The target is the protein component of bacterial ribonuclease P, the enzyme that trims the 5′ ends of precursor tRNAs. The site spans two helical stretches, the loops beside them and a bit of strand, mixing hydrophobic patches with charged side chains.

The target sequence is: MKKLAKLSRSEDFATVRRRGTSWADRDIVLIASPRVDGNIELSSRCGFVVSRRVGNAVLRNRCKRRMRESAKSFNISNGHDIVFIARENLSRATFGRIQDSMSTLLLSAGLVVEKDIHEEN

The binder is a 119-residue nanobody that starts as: QVQLQESGGGLVQPGGSLRLSCAASGFTFDDYVMSWVRQAPGEGREWVSSIGRVGDPAYYADSVKGRFTIARDNVKNTLYLLMDSLKSDDTAVYYCARFRVGGFGSTSWGQGTQVTVSS

The two are predicted to dock like this:
């Protein structure tokens, strides 16, 4: 299973959150910018943040783990730093709803690798 | 054999409305997040809207927010785009696209339906 590249430095998180473009639904905010180190050929890095409004540390850690697990299943375009922020309602969402939220946000941001022309025509 | 067949396009006056449909067959429709994408003459493709597998969440490009509504009917395997308050800038070929959730897969497109807003 491919390991998800990790955005871990607090300085890098802050840069993405300050300079990035955001997309949001009722469950998740996605913020993305070009990689802060300028290396657009490398894999995108993902970081996960959970709102204090989600609840206690157990609930927040669960939300973070579920977002991280969901992110592993997407073929994300290279060259970006991406922050996912769980909003209050995410703690009650099914895994399928988390996947759909992340999918629609990544698609709207143009961050999912697409193939030209469907295979069956 | 995967098929995505768009319909419902046509010529409409500014301020008018249209409903686009996309009939899906040859795959499990409920496993896919669905999108509308459009392409104006001489332009690149522009993402318009996406909708989750159960009809939620839905998300829209800023250029269409408040005017367009995406919907799906998983019994009829059909994706819709309800377009209100159409403007000349909405003139494009509109494509239905699918995205497999939870797996590495290709995005597939239909053949498109032409929307022309004459002004």

The structures here are computed rather than measured, so every effect on binding is a prediction. Residues are numbered sequentially along each chain, not by an antibody scheme.

At the start, the binder's CDR2 loop meets the target helix around D100 and T104, while CDR3 lies against target F74, L107 and V112. Each variant is made from, and compared with, the best design so far, called the parent.

What's your call on F to Q at position 99: keep, cut, or indifferent? Cut; predicted binding worsens sharply. In the parent, this CDR3 phenylalanine rests against target F74, S103, L107 and V112. The variant has no reliable pose, perhaps because a flexible, polar glutamine is a poor substitute for a ring in this mostly greasy patch.

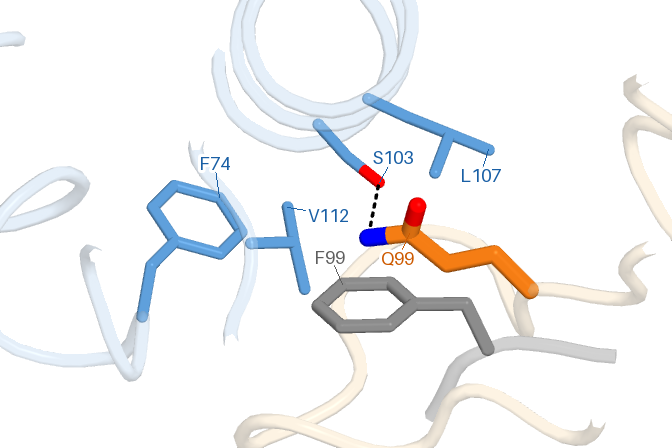
F to Q at position 99, with the old side chain gray, the new one orange, and target F74, S103, L107 and V112 blue. In every panel, a dashed line is a polar contact in that particular model; the text goes by what most predictions agree on, which may be fewer bonds.

Is the variant with S to T at position 108 a stronger binder than the parent, or a weaker one? Weaker, by prediction. This CDR3 serine has no steady target contact, yet adding a methyl group leaves the binder's placement uncertain. The contacts don't explain the loss.

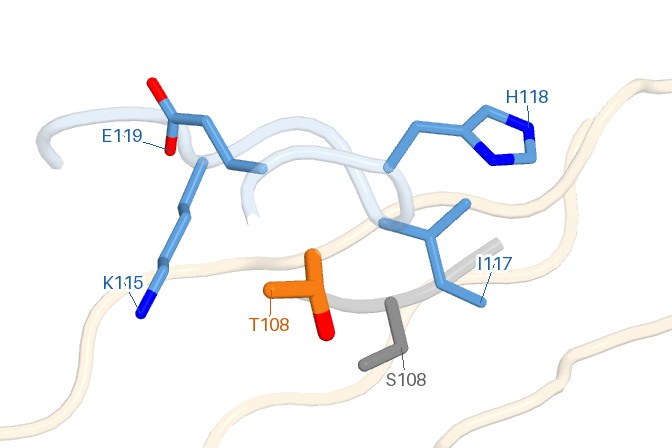
S to T at position 108, with target K115, I117, H118 and E119.

How would you rate R to T at position 53: better binder, worse binder, or equivalent? A far worse binder in the model. The CDR2 arginine hydrogen-bonds to target Q99 and the backbone of G96, and holds target D100 through a salt bridge, packing and a backbone hydrogen bond. Short, uncharged threonine probably cannot sustain that network, and no convincing complex emerges.

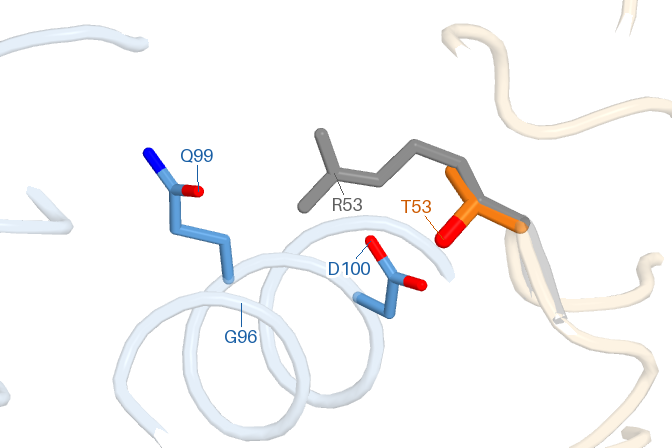
R to T at position 53, laid onto the parent's pose, with target G96, Q99 and D100.

Would R to K at position 53 make binding worse or better? Much worse, the prediction says, with no dependable pose. Lysine keeps the positive charge but lacks arginine's flat, branched tip with its spread of hydrogen-bond donors. Charge alone seems insufficient to engage target G96, Q99 and D100 together.

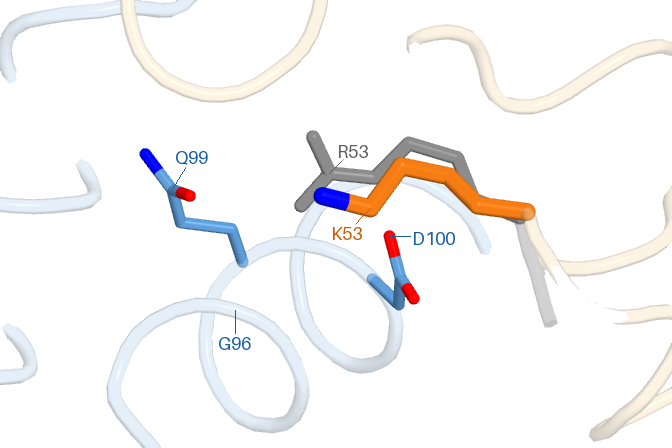
R to K at position 53, with target G96, Q99 and D100.

Keep, cut, or indifferent on F to I at position 104? Cut; modeled binding worsens. The parent's CDR3 ring lies along target S73, F74 and N75, while the isoleucine variant cannot be placed with confidence. Being hydrophobic is apparently not enough here.

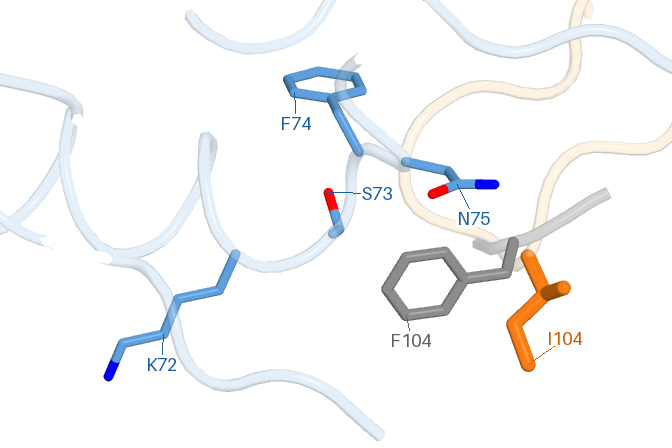
F to I at position 104, with target K72, S73, F74 and N75.

Does S to D at position 50 give a stronger binder or a weaker one? A far weaker one is predicted. The small CDR2 serine sits against target T104. Aspartate likely pushes a charge into a tight spot with nothing to balance it, and the binding pose becomes doubtful.

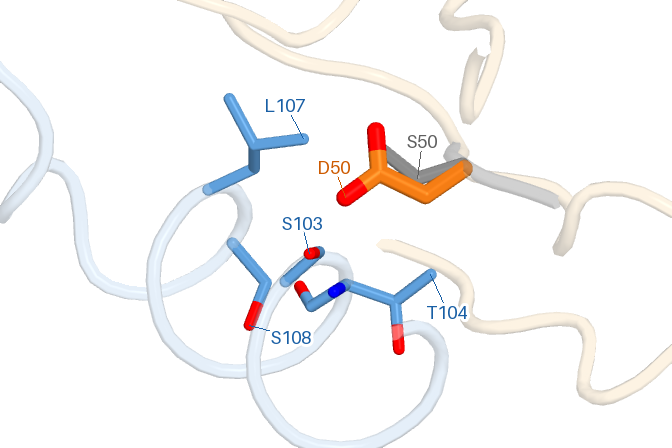
S to D at position 50, laid onto the parent's pose, with target S103, T104, L107 and S108.

Is D to G at position 56 better, worse, or equivalent? Far worse, as computed, with no trustworthy pose. This CDR2 aspartate only grazes target R97 and D100, so direct contacts hardly account for so large a loss. Glycine may loosen the loop that carries binder R53.

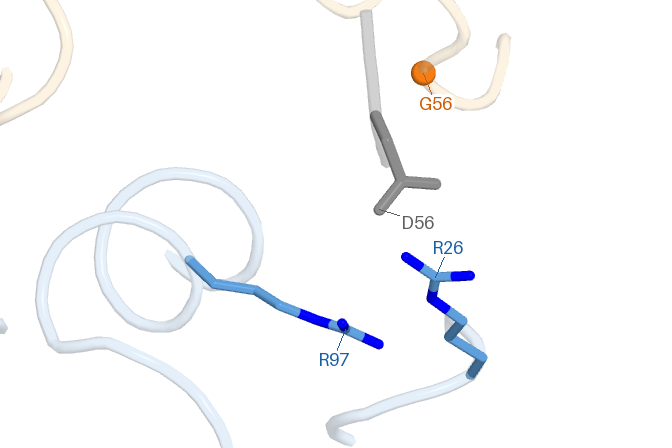
D to G at position 56, with target R26 and R97.

Hypothetically, would F to Y at position 104 hurt binding or help it? It is predicted to hurt. Tyrosine adds a hydroxyl to the ring that meets target S73, F74 and N75, and the complex loses its clear arrangement. The extra polar group may be hard to accommodate there.

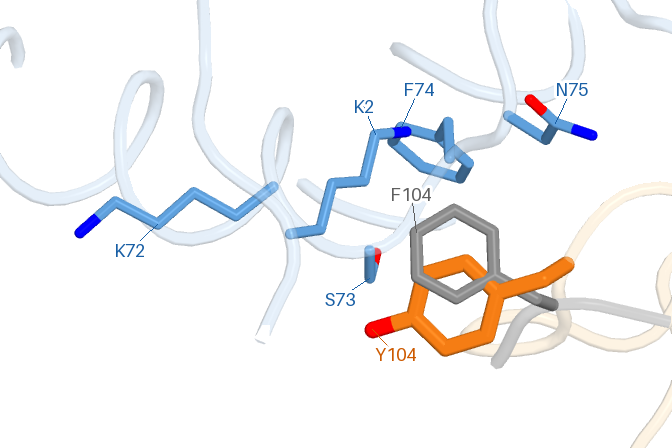
F to Y at position 104, with target K72, S73, F74 and N75.

What's the call on T to V at position 107: keep, cut, or indifferent? Keep; predicted binding improves. The CDR3 threonine only brushes target E114 and K115, whereas valine packs against V112 and E114. Replacing a hydroxyl with a methyl preserves the shape and plausibly suits the hydrophobic target V112.

Elsewhere, binder V33 gains contact with target S103, binder W47 hydrogen-bonds to the backbone of target L107, and binder S108 meets target I117, while binder Y59 leaves target A24. This variant becomes the parent.

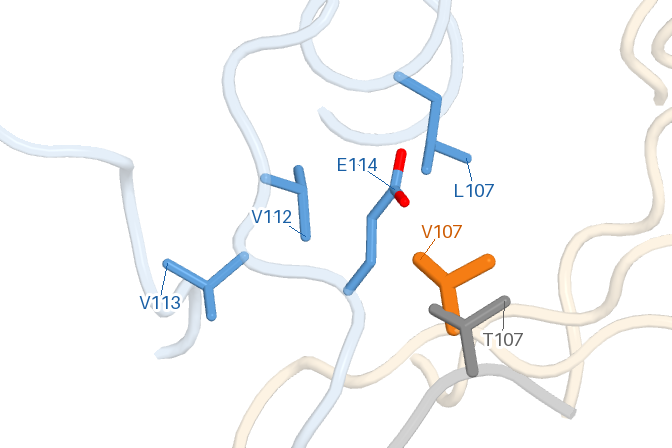
T to V at position 107, with target L107, V112, V113 and E114.

Which better describes G to L at position 102: stronger than the new parent, or weaker? Much weaker in the prediction. This CDR3 glycine lies just within reach of target S73 and Q99. Leucine yields no settled pose, suggesting that the loop needs either the space or glycine's backbone freedom.

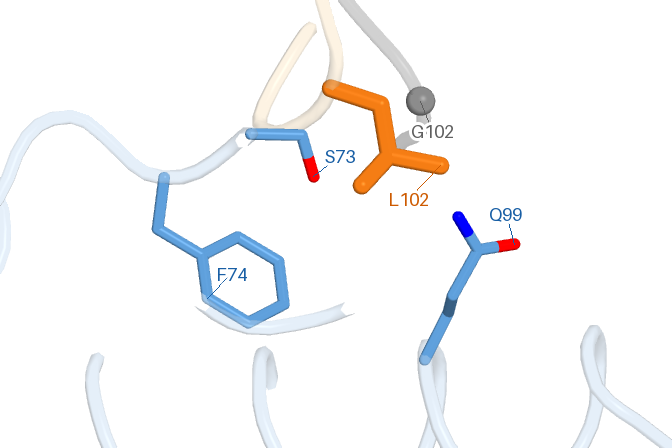
G to L at position 102, with target S73, F74 and Q99.

How does G to R at position 102 rate: better, worse, or equivalent? Far worse for modeled binding, again without a reliable pose. Arginine could in principle hydrogen-bond to target S73 or Q99, but it fails as leucine does. That points to bulk or backbone shape more than polarity.

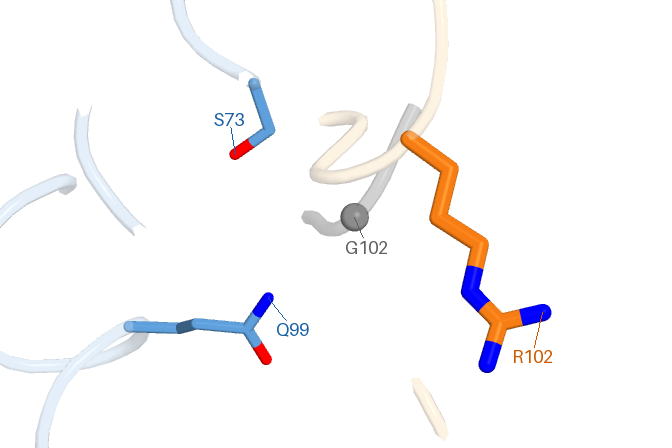
G to R at position 102, with target S73 and Q99.

On the current parent, would D to G at position 56 make binding worse or better? Worse, by prediction. The aspartate now forms a salt bridge with target R97, and glycine has no steady contact to replace it.

Binder W47 and Y59 gain packing against target T104, as does binder P57 against target R97. However, binder V33 loses target S103, and backbone-mediated hydrogen bonds from binder W47 to target L107 and binder R53 to target D100 disappear. The new packing apparently does not compensate.

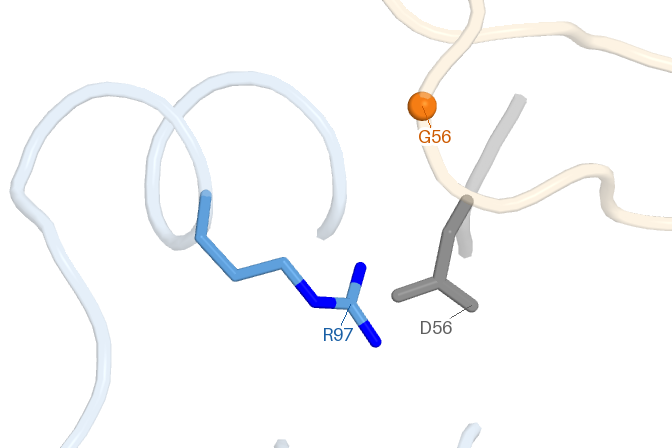
D to G at position 56, with target R97.

Keep, cut, or indifferent on G to A at position 105? Cut; expected binding falls steeply. This CDR3 glycine makes only glancing contact with target N75, yet one added methyl leaves the pose unresolved. The loop may need a turn that glycine adopts more easily.

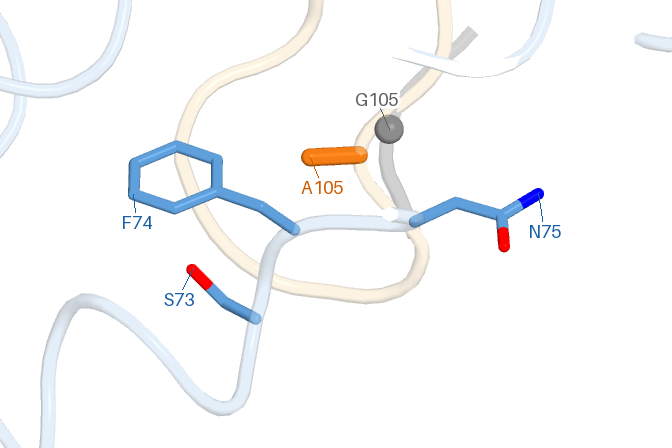
G to A at position 105, with target S73, F74 and N75.

Is the variant with F to G at position 104 stronger or weaker than the parent? Stronger, the model says. In this parent the ring packs only against target N75, and glycine trades that for a backbone-to-backbone hydrogen bond with target S73. Binder W47 loses its hydrogen bond to target L107.

Removing the side chain may let the main chain approach in a way that isoleucine and tyrosine would not, though those were tried on an earlier parent. The change carries forward.

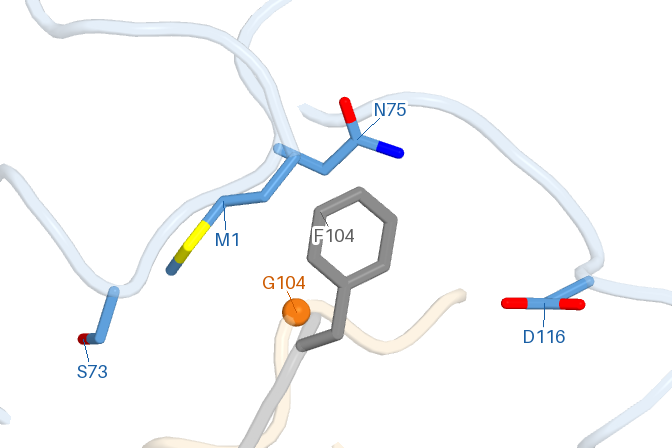
F to G at position 104, with target S73, N75 and D116.

Does F to H at position 99 make a better binder, a worse one, or an equivalent one? A better one, as computed. Histidine keeps the packing against target F74, S103 and V112, gives up L107, and adds a hydrogen bond to S103. Unlike glutamine, it offers polarity on a flat ring, which may be why it fits.

Nearby, binder V101 gains contact with target F74, and binder G102 and G105 form backbone hydrogen bonds with the backbone of target S73. This is the new parent.

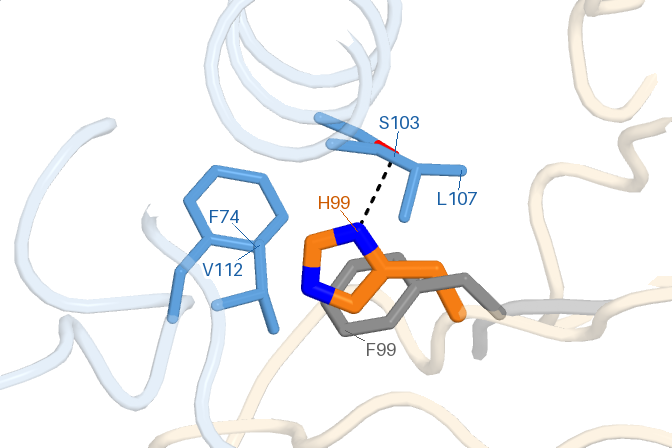
F to H at position 99, with target F74, S103, L107 and V112.

Would H to I at position 99 leave binding worse or better? Worse, in the model. Isoleucine touches target F74 and L107 but loses V112 and S103, hydrogen bond included, and binder R53 stops packing against target D100. A branched hydrocarbon seems to match this spot less well than a polar ring.

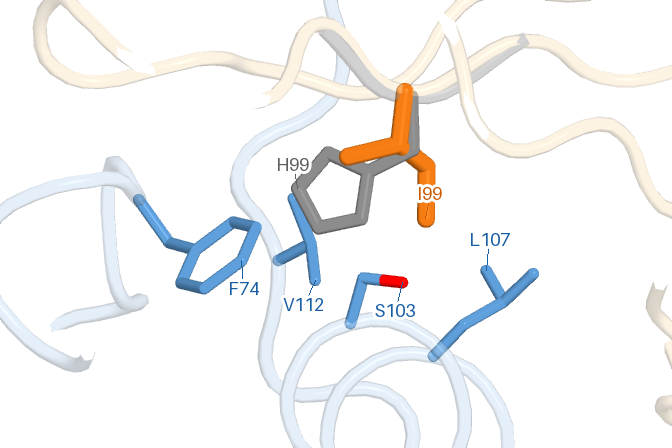
H to I at position 99, with target F74, S103, L107 and V112.

Your call on R to W at position 100: keep, cut, or indifferent? Cut; predicted binding is far worse. The CDR3 arginine lightly touches target S73, F74 and E120, while tryptophan finds no lasting partner. Target S73 gains a hydrogen bond from the backbone of binder V101 but loses the one with binder G102. Lost attraction to the acidic target E120 or a shifted loop could contribute, though these contacts don't fully explain the size of the drop.

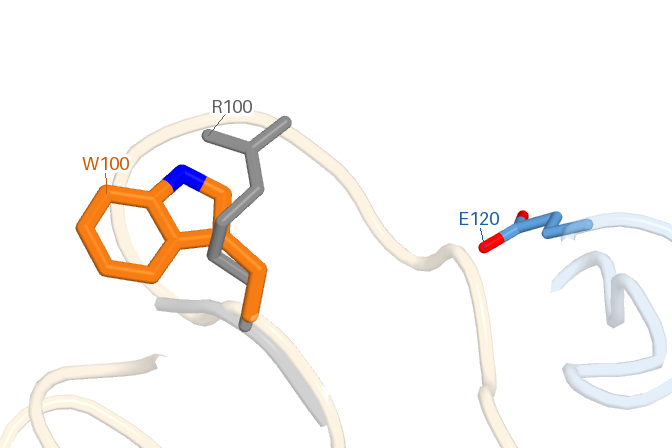
R to W at position 100, with target E120.

Which describes R to S at position 53: a stronger binder or a weaker one? A far weaker one, by prediction, with no credible pose. Serine has neither the reach nor the charge that arginine brings to target G96, Q99 and D100. Even with CDR3 improved, the binder appears to depend on that anchor.

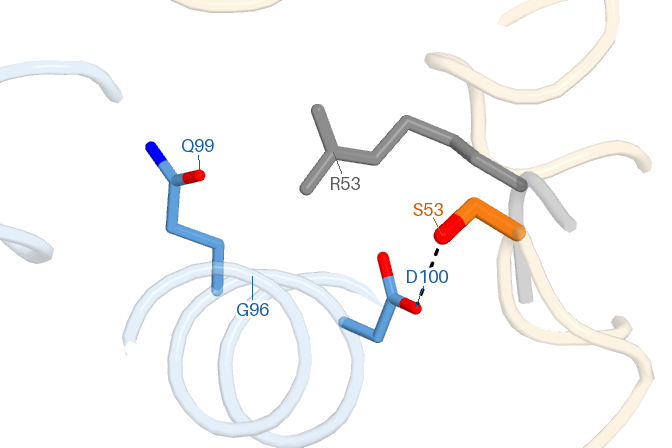
R to S at position 53, with target G96, Q99 and D100.

The best design overall combines T to V at position 107, F to G at position 104 and F to H at position 99. It is predicted to bind far better than the start, with a confidently modeled interface.

Its sequence is: QVQLQESGGGLVQPGGSLRLSCAASGFTFDDYVMSWVRQAPGEGREWVSSIGRVGDPAYYADSVKGRFTIARDNVKNTLYLLMDSLKSDDTAVYYCARHRVGGGGSVSWGQGTQVTVSS

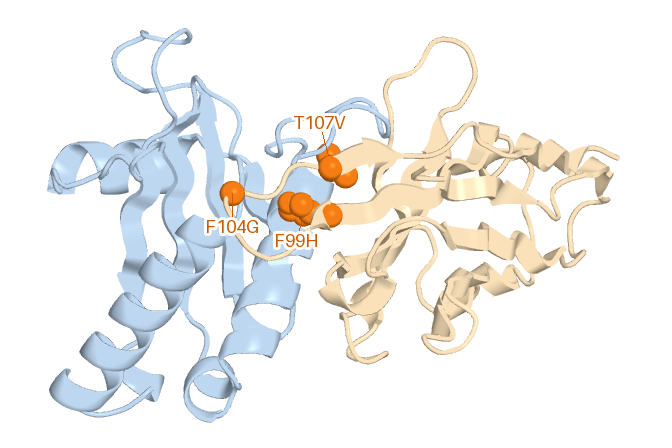
The whole final complex, with the target pale blue, the binder pale orange and the side chains that differ from the start as orange spheres.

So what does this target want from a binder? In CDR2, the predictions favor arginine at 53 to grip target G96, Q99 and D100, a small neutral serine at 50 against target T104, and aspartate at 56 near target R97. In CDR3, they favor a ring at 99, preferably histidine bonded to target S103, and valine at 107 against target L107 and V112. Glycines at 102, 104 and 105 pair the loop's backbone with that of target S73. Around this core, binder W47 and Y59 pack against the target helix, and binder R45 and R98 form salt bridges with target E114 and E120 respectively, though no variant tests those positions.

The predictions argue against replacing binder R53, even with lysine, putting an acid at 50 or glycine at 56, and adding side chains to the glycine-rich stretch of CDR3. They also disfavor glutamine or isoleucine at 99, tryptophan for the arginine at 100, and threonine for the serine at 108.